Client: The target is a winged helix DNA-binding protein from Sulfolobus tengchongensis.

Target sequence: MSFVLSEHAKRKVLTEVQERVLLVLSDEFLTVTQVIDLTKTNSSAVLKAINELKEMGLIEEEREKEFPRRRFVKLTEKGKIVAQYLKEIDKILNEQS

Starting minibinder: SVEEALEANEDFLVYLRILKEEVGVEEYRRRMRAIRRAVDNDDREEFERLMEEVMERVDRWLEENQ

Modelled complex:
Amino acid sequence: MSFVLSEHAKRKVLTEVQERVLLVLSDEFLTVTQVIDLTKTNSSAVLKAINELKEMGLIEEEREKEFPRRRFVKLTEKGKIVAQYLKEIDKILNEQS
Amino acid sequence: SVEEALEANEDFLVYLRILKEEVGVEEYRRRMRAIRRAVDNDDREEFERLMEEVMERVDRWLEENQ
């Protein structure tokens, strides 16, 4: 009993800010500033979430080789899958009648 | 100018704001003085290095203050 239900109940949970970041990202690269603007969330919270999502393998970063060497982020393949499930959850939750 | 150099990458301002408001205003002022000197000297490599240090410092602070 507890070995199965306990395992599912203890699954990793994304923070609200992490979910917002995943939901605004796509296959296209965005800057940190663009993600902040799209999520409408505190900049340090968004930057922290971006760093955590990179560590989790859900987003990836690319950086320009020349000045000003901007940082861009986008969803990884794993991140796209997670983001799609988040969208489906939101859709179901907002369909109440 | 410093303004022009910082505007080249809009994320620079995000990191500098976090450095000033959350990490510490004295550290921000010290680092901005160095950045200003690099711009005044037209030293792009030093400017880039200093901004990289700011970004690394902010990333480290965010990791430590979870």
């Amino acid at each position: 009993m507890s070995f199965v239900l306990s395992e599912h109940a203890k699954r990793k949970v994304l923070t609200e800010v992490q979910e917002r970041v995943l939901l605004v990202l796509s296959d296209e690269f965005l800057t940190v500033t663009q993600v902040i603007d799209l999520t409408k969330t505190n900049s340090s919270a968004v930057l922290k979430a971006i760093n955590e999502l990179k560590e989790m393998g859900l987003i990836e970063e690319e950086r320009e080789k020349e000045f000003p060497r901007r940082r861009f982020v986008k969803l990884t393949e794993k991140g796209k899958i997670v983001a799609q499930y988040l969208k489906e959850i939101d859709k179901i939750l907002n369909e109440q009648s | 100018s410093v303004e022009e150099a910082l505007e080249a990458n809009e994320d620079f301002l995000v990191y500098l704001r976090i450095l000033k408001e959350e990490v510490g205003v004295e550290e921000y002022r010290r680092r901005m003085r160095a950045i200003r000197r690099a711009v005044d000297n037209d030293d792009r490599e030093e400017f880039e290095r200093l901004m990289e240090e700011v970004m690394e410092r902010v990333d480290r602070w965010l990791e430590e203050n979870q």

Consultant: Every structure and outcome here is a computed prediction, with nothing measured in a lab.

Client: What does the first step, A8R+F47N+E48D+E52D, do to the binder?

Consultant: It is predicted to be very damaging, leaving no reliable placement on the target. Beforehand, binder A8, F47 and E48 all lie against target F67, while binder E52 pairs with target R63. Crowding that ring with arginine or removing its aromatic partner could hurt, but no swap is isolated.

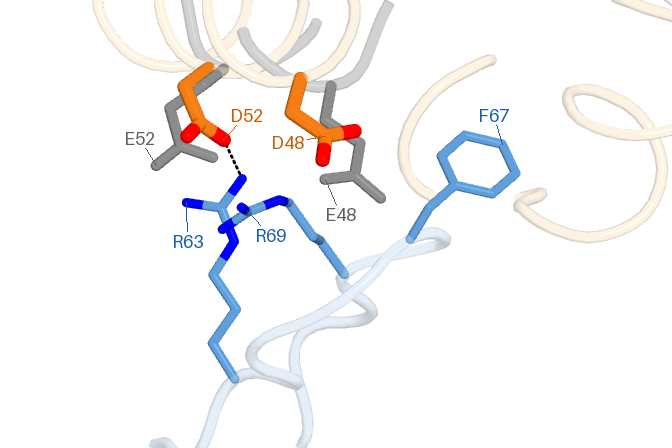
E52D and E48D near target R63, F67 and R69, with old side chains gray, new ones orange and target residues blue. The close-ups each come from a single predicted structure, whose polar contacts are dashed; the text follows the consensus of the predictions, so the two can differ.

Client: And L62M, in the binder's fourth helix?

Consultant: Binding is predicted to weaken sharply. L62 rests against target L47, and with methionine no dependable complex emerges. Both are hydrophobic, so leucine's branched shape may matter.

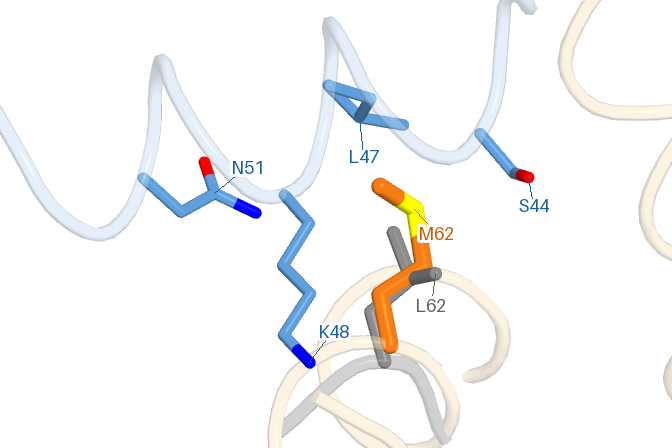
L62M, overlaid on the earlier pose, beside target S44, L47, K48 and N51.

Client: What about A5Y+E48D+E52D+E63A?

Consultant: It is superior by the score and becomes the parent sequence. In the first helix, Y5 leans on target F67, which alanine hardly reaches. D48 trades F67 for a salt bridge to target R69, and D52 pairs with both R63 and R69. Binder position 63 makes no lasting contact either way, and binder N9 and E10 lose some packing. Credit is shared, but both aspartates appear here too, which casts suspicion on A8R or F47N in the first step.

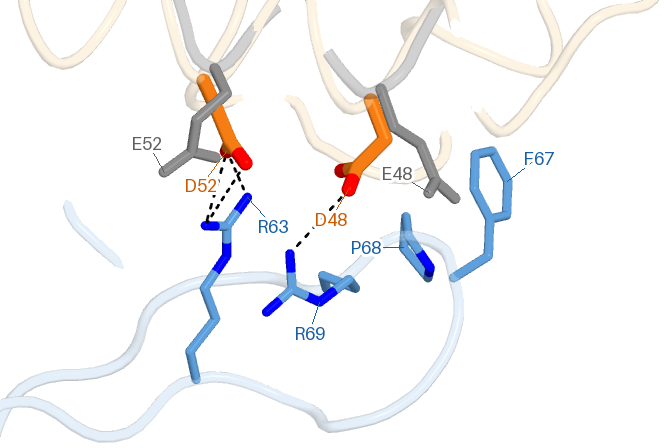
E52D and E48D with target R63, F67, P68 and R69.

Client: How does M55E fare?

Consultant: It is predicted to be advantageous, so it is carried forward. Methionine in the fourth helix only brushes target R63 and R71, whereas glutamate forms salt bridges with both. Binder D52 gives up R63, but an acid between these strand arginines seems worth the exchange.

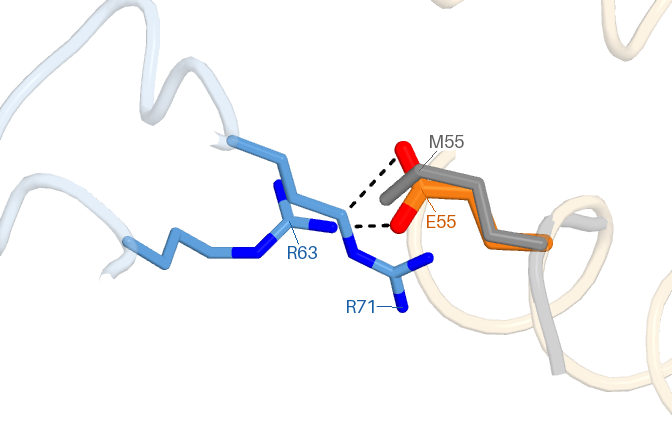
M55E beside target R63 and R71.

Client: Next is D11T+M51F.

Consultant: That pair is far inferior by the score. From the second helix, D11 hydrogen-bonds to target T33 and to the backbone of V32 and T33. Threonine keeps only a contact with V32. Binder position 51 stays at the fringe with either residue, so the lost hydrogen bonds are the likelier cause.

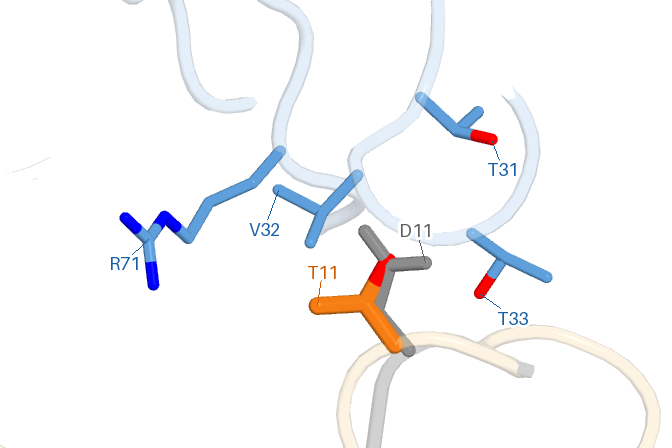
D11T with target T31, V32, T33 and R71.

Client: What happens with E10Y+V14L+R44I+E55D?

Consultant: The prediction is heavy damage, with no trustworthy pose. In the parent sequence, E10 touches target T33, V14 meets I36, R44 lies on F67, and E55 bridges R63 and R71. Added bulk or a shorter acid could spoil the fit, but the effects cannot be separated.

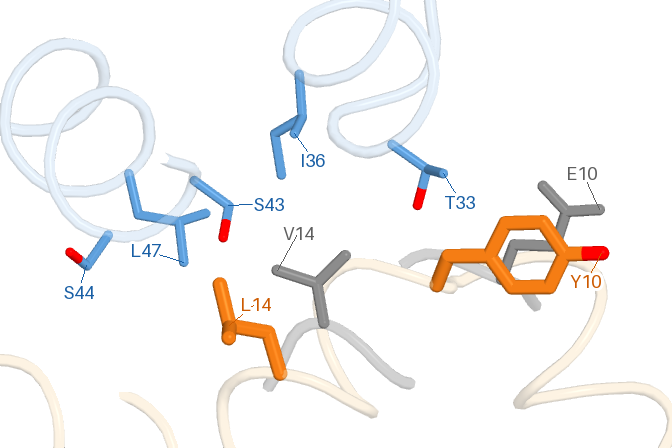
V14L and E10Y near target T33, I36, S43, S44 and L47.

Client: And E22H+E55D+D59E+L62F?

Consultant: This is predicted to weaken binding. H22 loses glutamate's hydrogen bond to target S44, and the shorter D55 holds R63 but not R71. E59 keeps the bridge to R71 and adds K54, yet loses the hydrogen bond to N51 and approaches the target's negative E61. F62 packs against L47, K48 and N51. Elsewhere, the first helix gains contacts while binder D11 loses its bonds to the target backbone, so no single cause stands out.

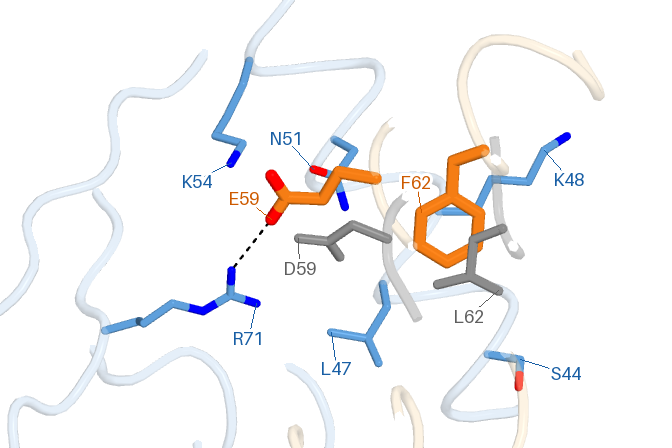
L62F and D59E with target S44, L47, K48, N51, K54 and R71.

Client: What does Y15Q do?

Consultant: By the score, it is greatly inferior. Y15, in the second helix, covers target L47 and hydrogen-bonds to R71. Glutamine scarcely reaches either, and a new contact between binder M51 and target R69 does not compensate. A polar amide may be a poor neighbor for L47.

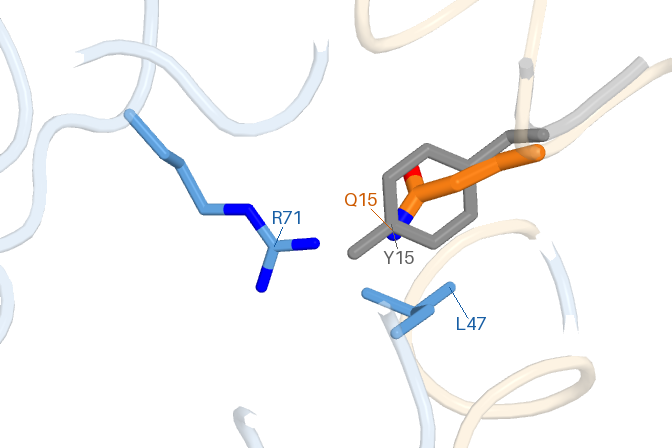
Y15Q beside target L47 and R71.

Client: How about L62P?

Consultant: A large loss of binding is predicted. L62 contacts target L47 and K48, and its backbone hydrogen-bonds to K48. Proline keeps only the packing with K48, and binder Q66 loses touch with that lysine. Proline probably distorts the helix end.

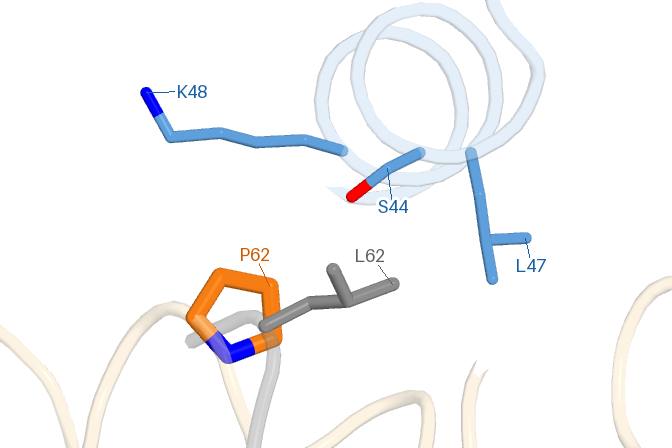
L62P with target S44, L47 and K48.

Client: What comes of A8D+Y28F+M51K+D59R?

Consultant: It is predicted to be severely damaging. D8 gives up alanine's fit against target F67 and P68, while binder position 28 stays off the interface. K51 bonds to the backbone of target P68 but sits near positive R63. R59 pairs with target E61, yet faces K54 and its former partner R71. Binder Y15, R17 and Q66 also lose contacts. Charge repulsion plausibly contributes.

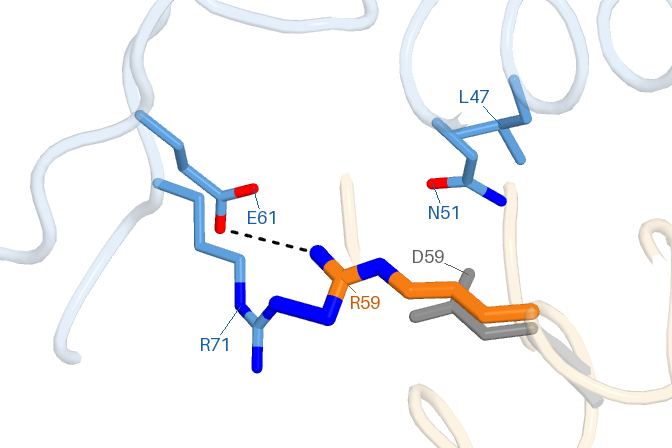
D59R among target L47, N51, E61 and R71.

Client: And E22L alone?

Consultant: It scores as far inferior. Glutamate in the second helix hydrogen-bonds to target S44, while leucine finds no stable partner. That is the only visible loss, and it may not explain so large a drop.

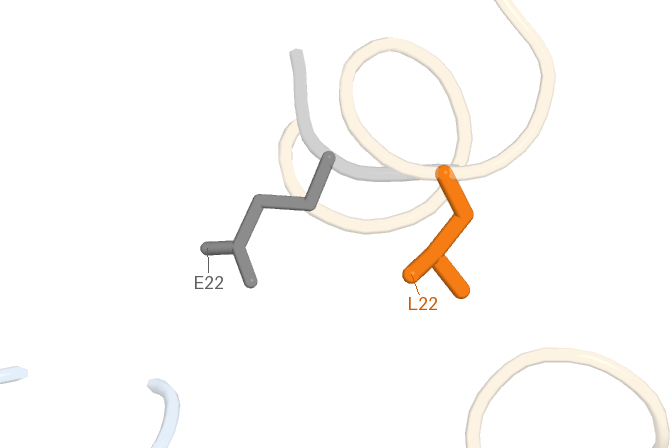
E22L, with the old binder overlaid on the new pose and no target residue near enough to draw.

Client: What about D11P?

Consultant: Predicted binding weakens drastically, and the binder has no convincing position. Proline cannot reproduce aspartate's hydrogen bonds to target V32 and T33, and may disturb the helix. With the threonine variant, this suggests D11 is an anchor.

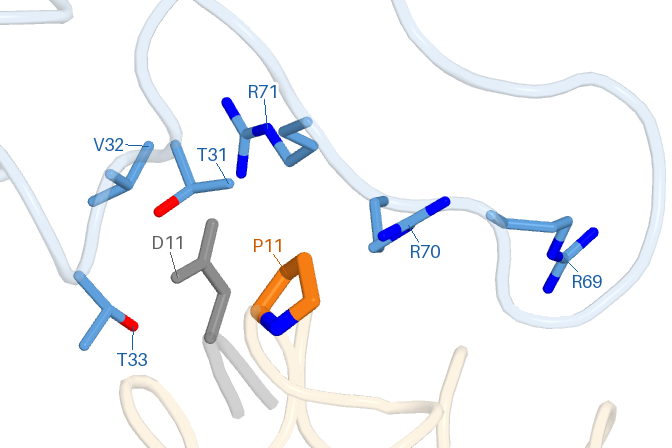
D11P near target T31, V32, T33, R69, R70 and R71.

Client: How does Y15A turn out?

Consultant: It is predicted to do great damage, with no reliable complex. Alanine can neither reach target R71 nor cover L47 as tyrosine does, and may leave a gap.

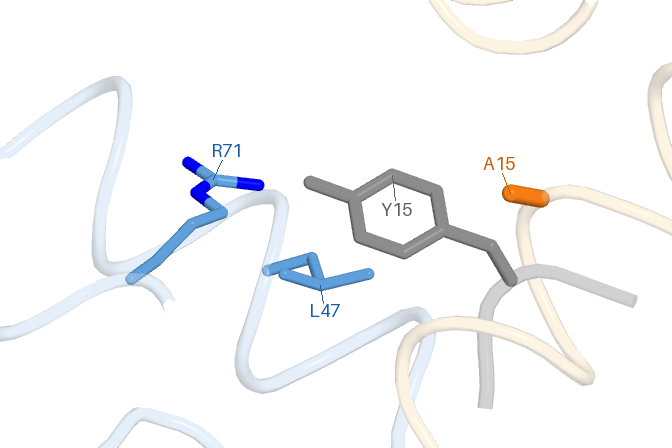
Y15A with target L47 and R71.

Client: And Y15V+M51Q?

Consultant: The pair is predicted to strengthen binding and becomes the parent sequence. V15 only grazes target L47 and drops the bond to R71, while Q51, like methionine, just skims R63, P68 and R69. The contacts do not explain the gain, and neither swap can claim it alone. Tyrosine is evidently dispensable in this combination.

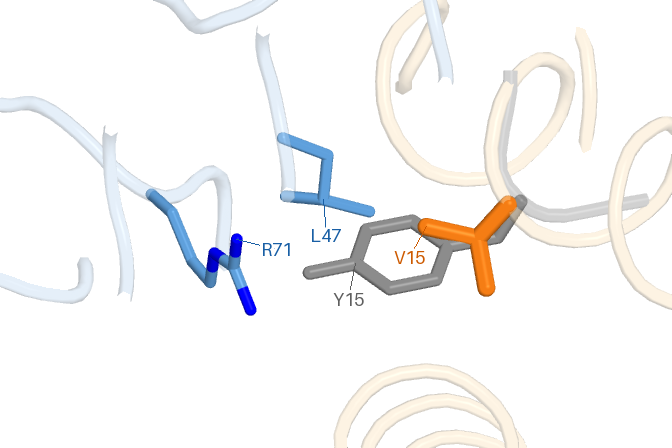
Y15V beside target L47 and R71.

Client: What does N9E+R44Q+D59L+L62Y give?

Consultant: A far inferior design by the score, without a credible pose. In the parent sequence, N9 hydrogen-bonds to the backbone of target P68, R44 rests on F67, D59 bonds to N51, and L62 nestles against S44, L47 and K48. The step disturbs both the target's loop contacts and its helix contacts, so blame cannot be assigned.

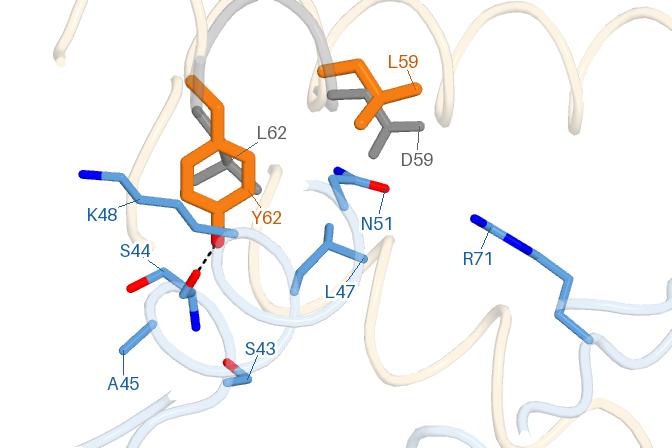
L62Y and D59L near target S43, S44, A45, L47, K48, N51 and R71.

Client: How about Q66Y, at the binder's C-terminus?

Consultant: It is predicted to be advantageous and joins the parent sequence. Glutamine touches only target K48. Tyrosine spreads across S44, A45 and K48, hydrogen-bonds to N42, and bonds to K48 through its backbone. A broad ring with a polar tip seems to suit this surface. Binder E22 loses its bond to S44, so that bond is not essential here.

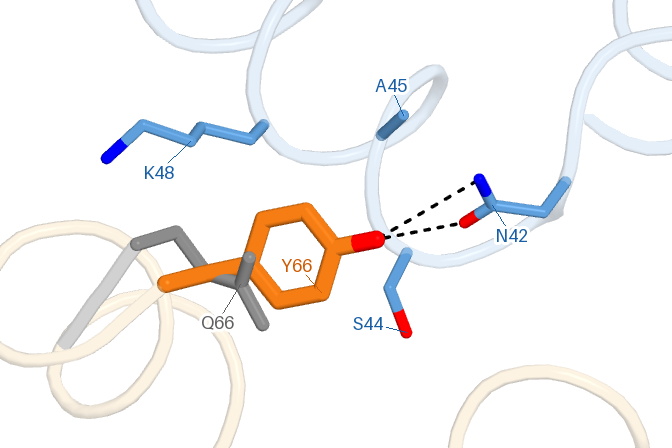
Q66Y with target N42, S44, A45 and K48.

Client: And A63V?

Consultant: It is predicted to be tolerated, with essentially no change, so the parent sequence stays. Alanine hardly meets target K48, while V63 bonds to it through the backbone. Binder E55 and D59 gain contacts with target R71, and D59 packs against N51, yet these additions bring no clear benefit.

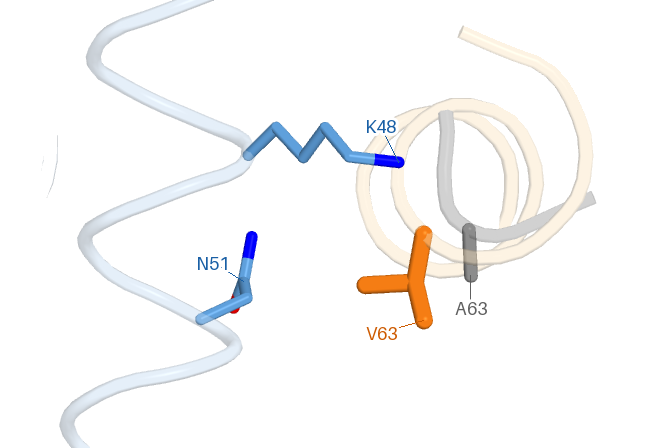
A63V beside target K48 and N51.

Client: Which design is best overall?

Consultant: The one carrying A5Y+Y15V+E48D+M51Q+E52D+M55E+E63A+Q66Y. It is far superior to the start by the score, and its interface is predicted with confidence.

Its sequence: SVEEYLEANEDFLVVLRILKEEVGVEEYRRRMRAIRRAVDNDDREEFDRLQDEVEERVDRWLAENY

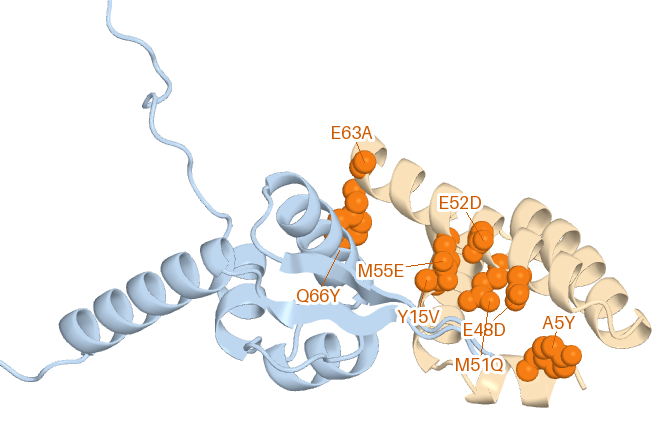
The whole final complex, with the target pale blue, the binder pale orange and side chains that differ from the start as orange spheres.

Client: What does this target want from a binder?

Consultant: The predictions favor acids facing its arginines: binder D48 and D52 at target R69, and E55 at R63. They favor an aromatic residue at binder position 5 and a small one at 8 around target F67 and P68, supported by binder R44, though these were only varied in groups. Binder D11 supplies hydrogen bonds to target V32 and T33, N9 to the P68 backbone, and D59 to N51. Along the target's helices, the preference is for binder V14 on I36, I18 on S44, leucine at 62 on L47, and tyrosine at 66 across N42, S44, A45 and K48.

The predictions disfavor replacing binder D11 or L62, putting leucine at 22, or putting alanine or glutamine at 15, where tyrosine serves, as does valine alongside Q51. Positive side chains facing the target's arginines also look best avoided.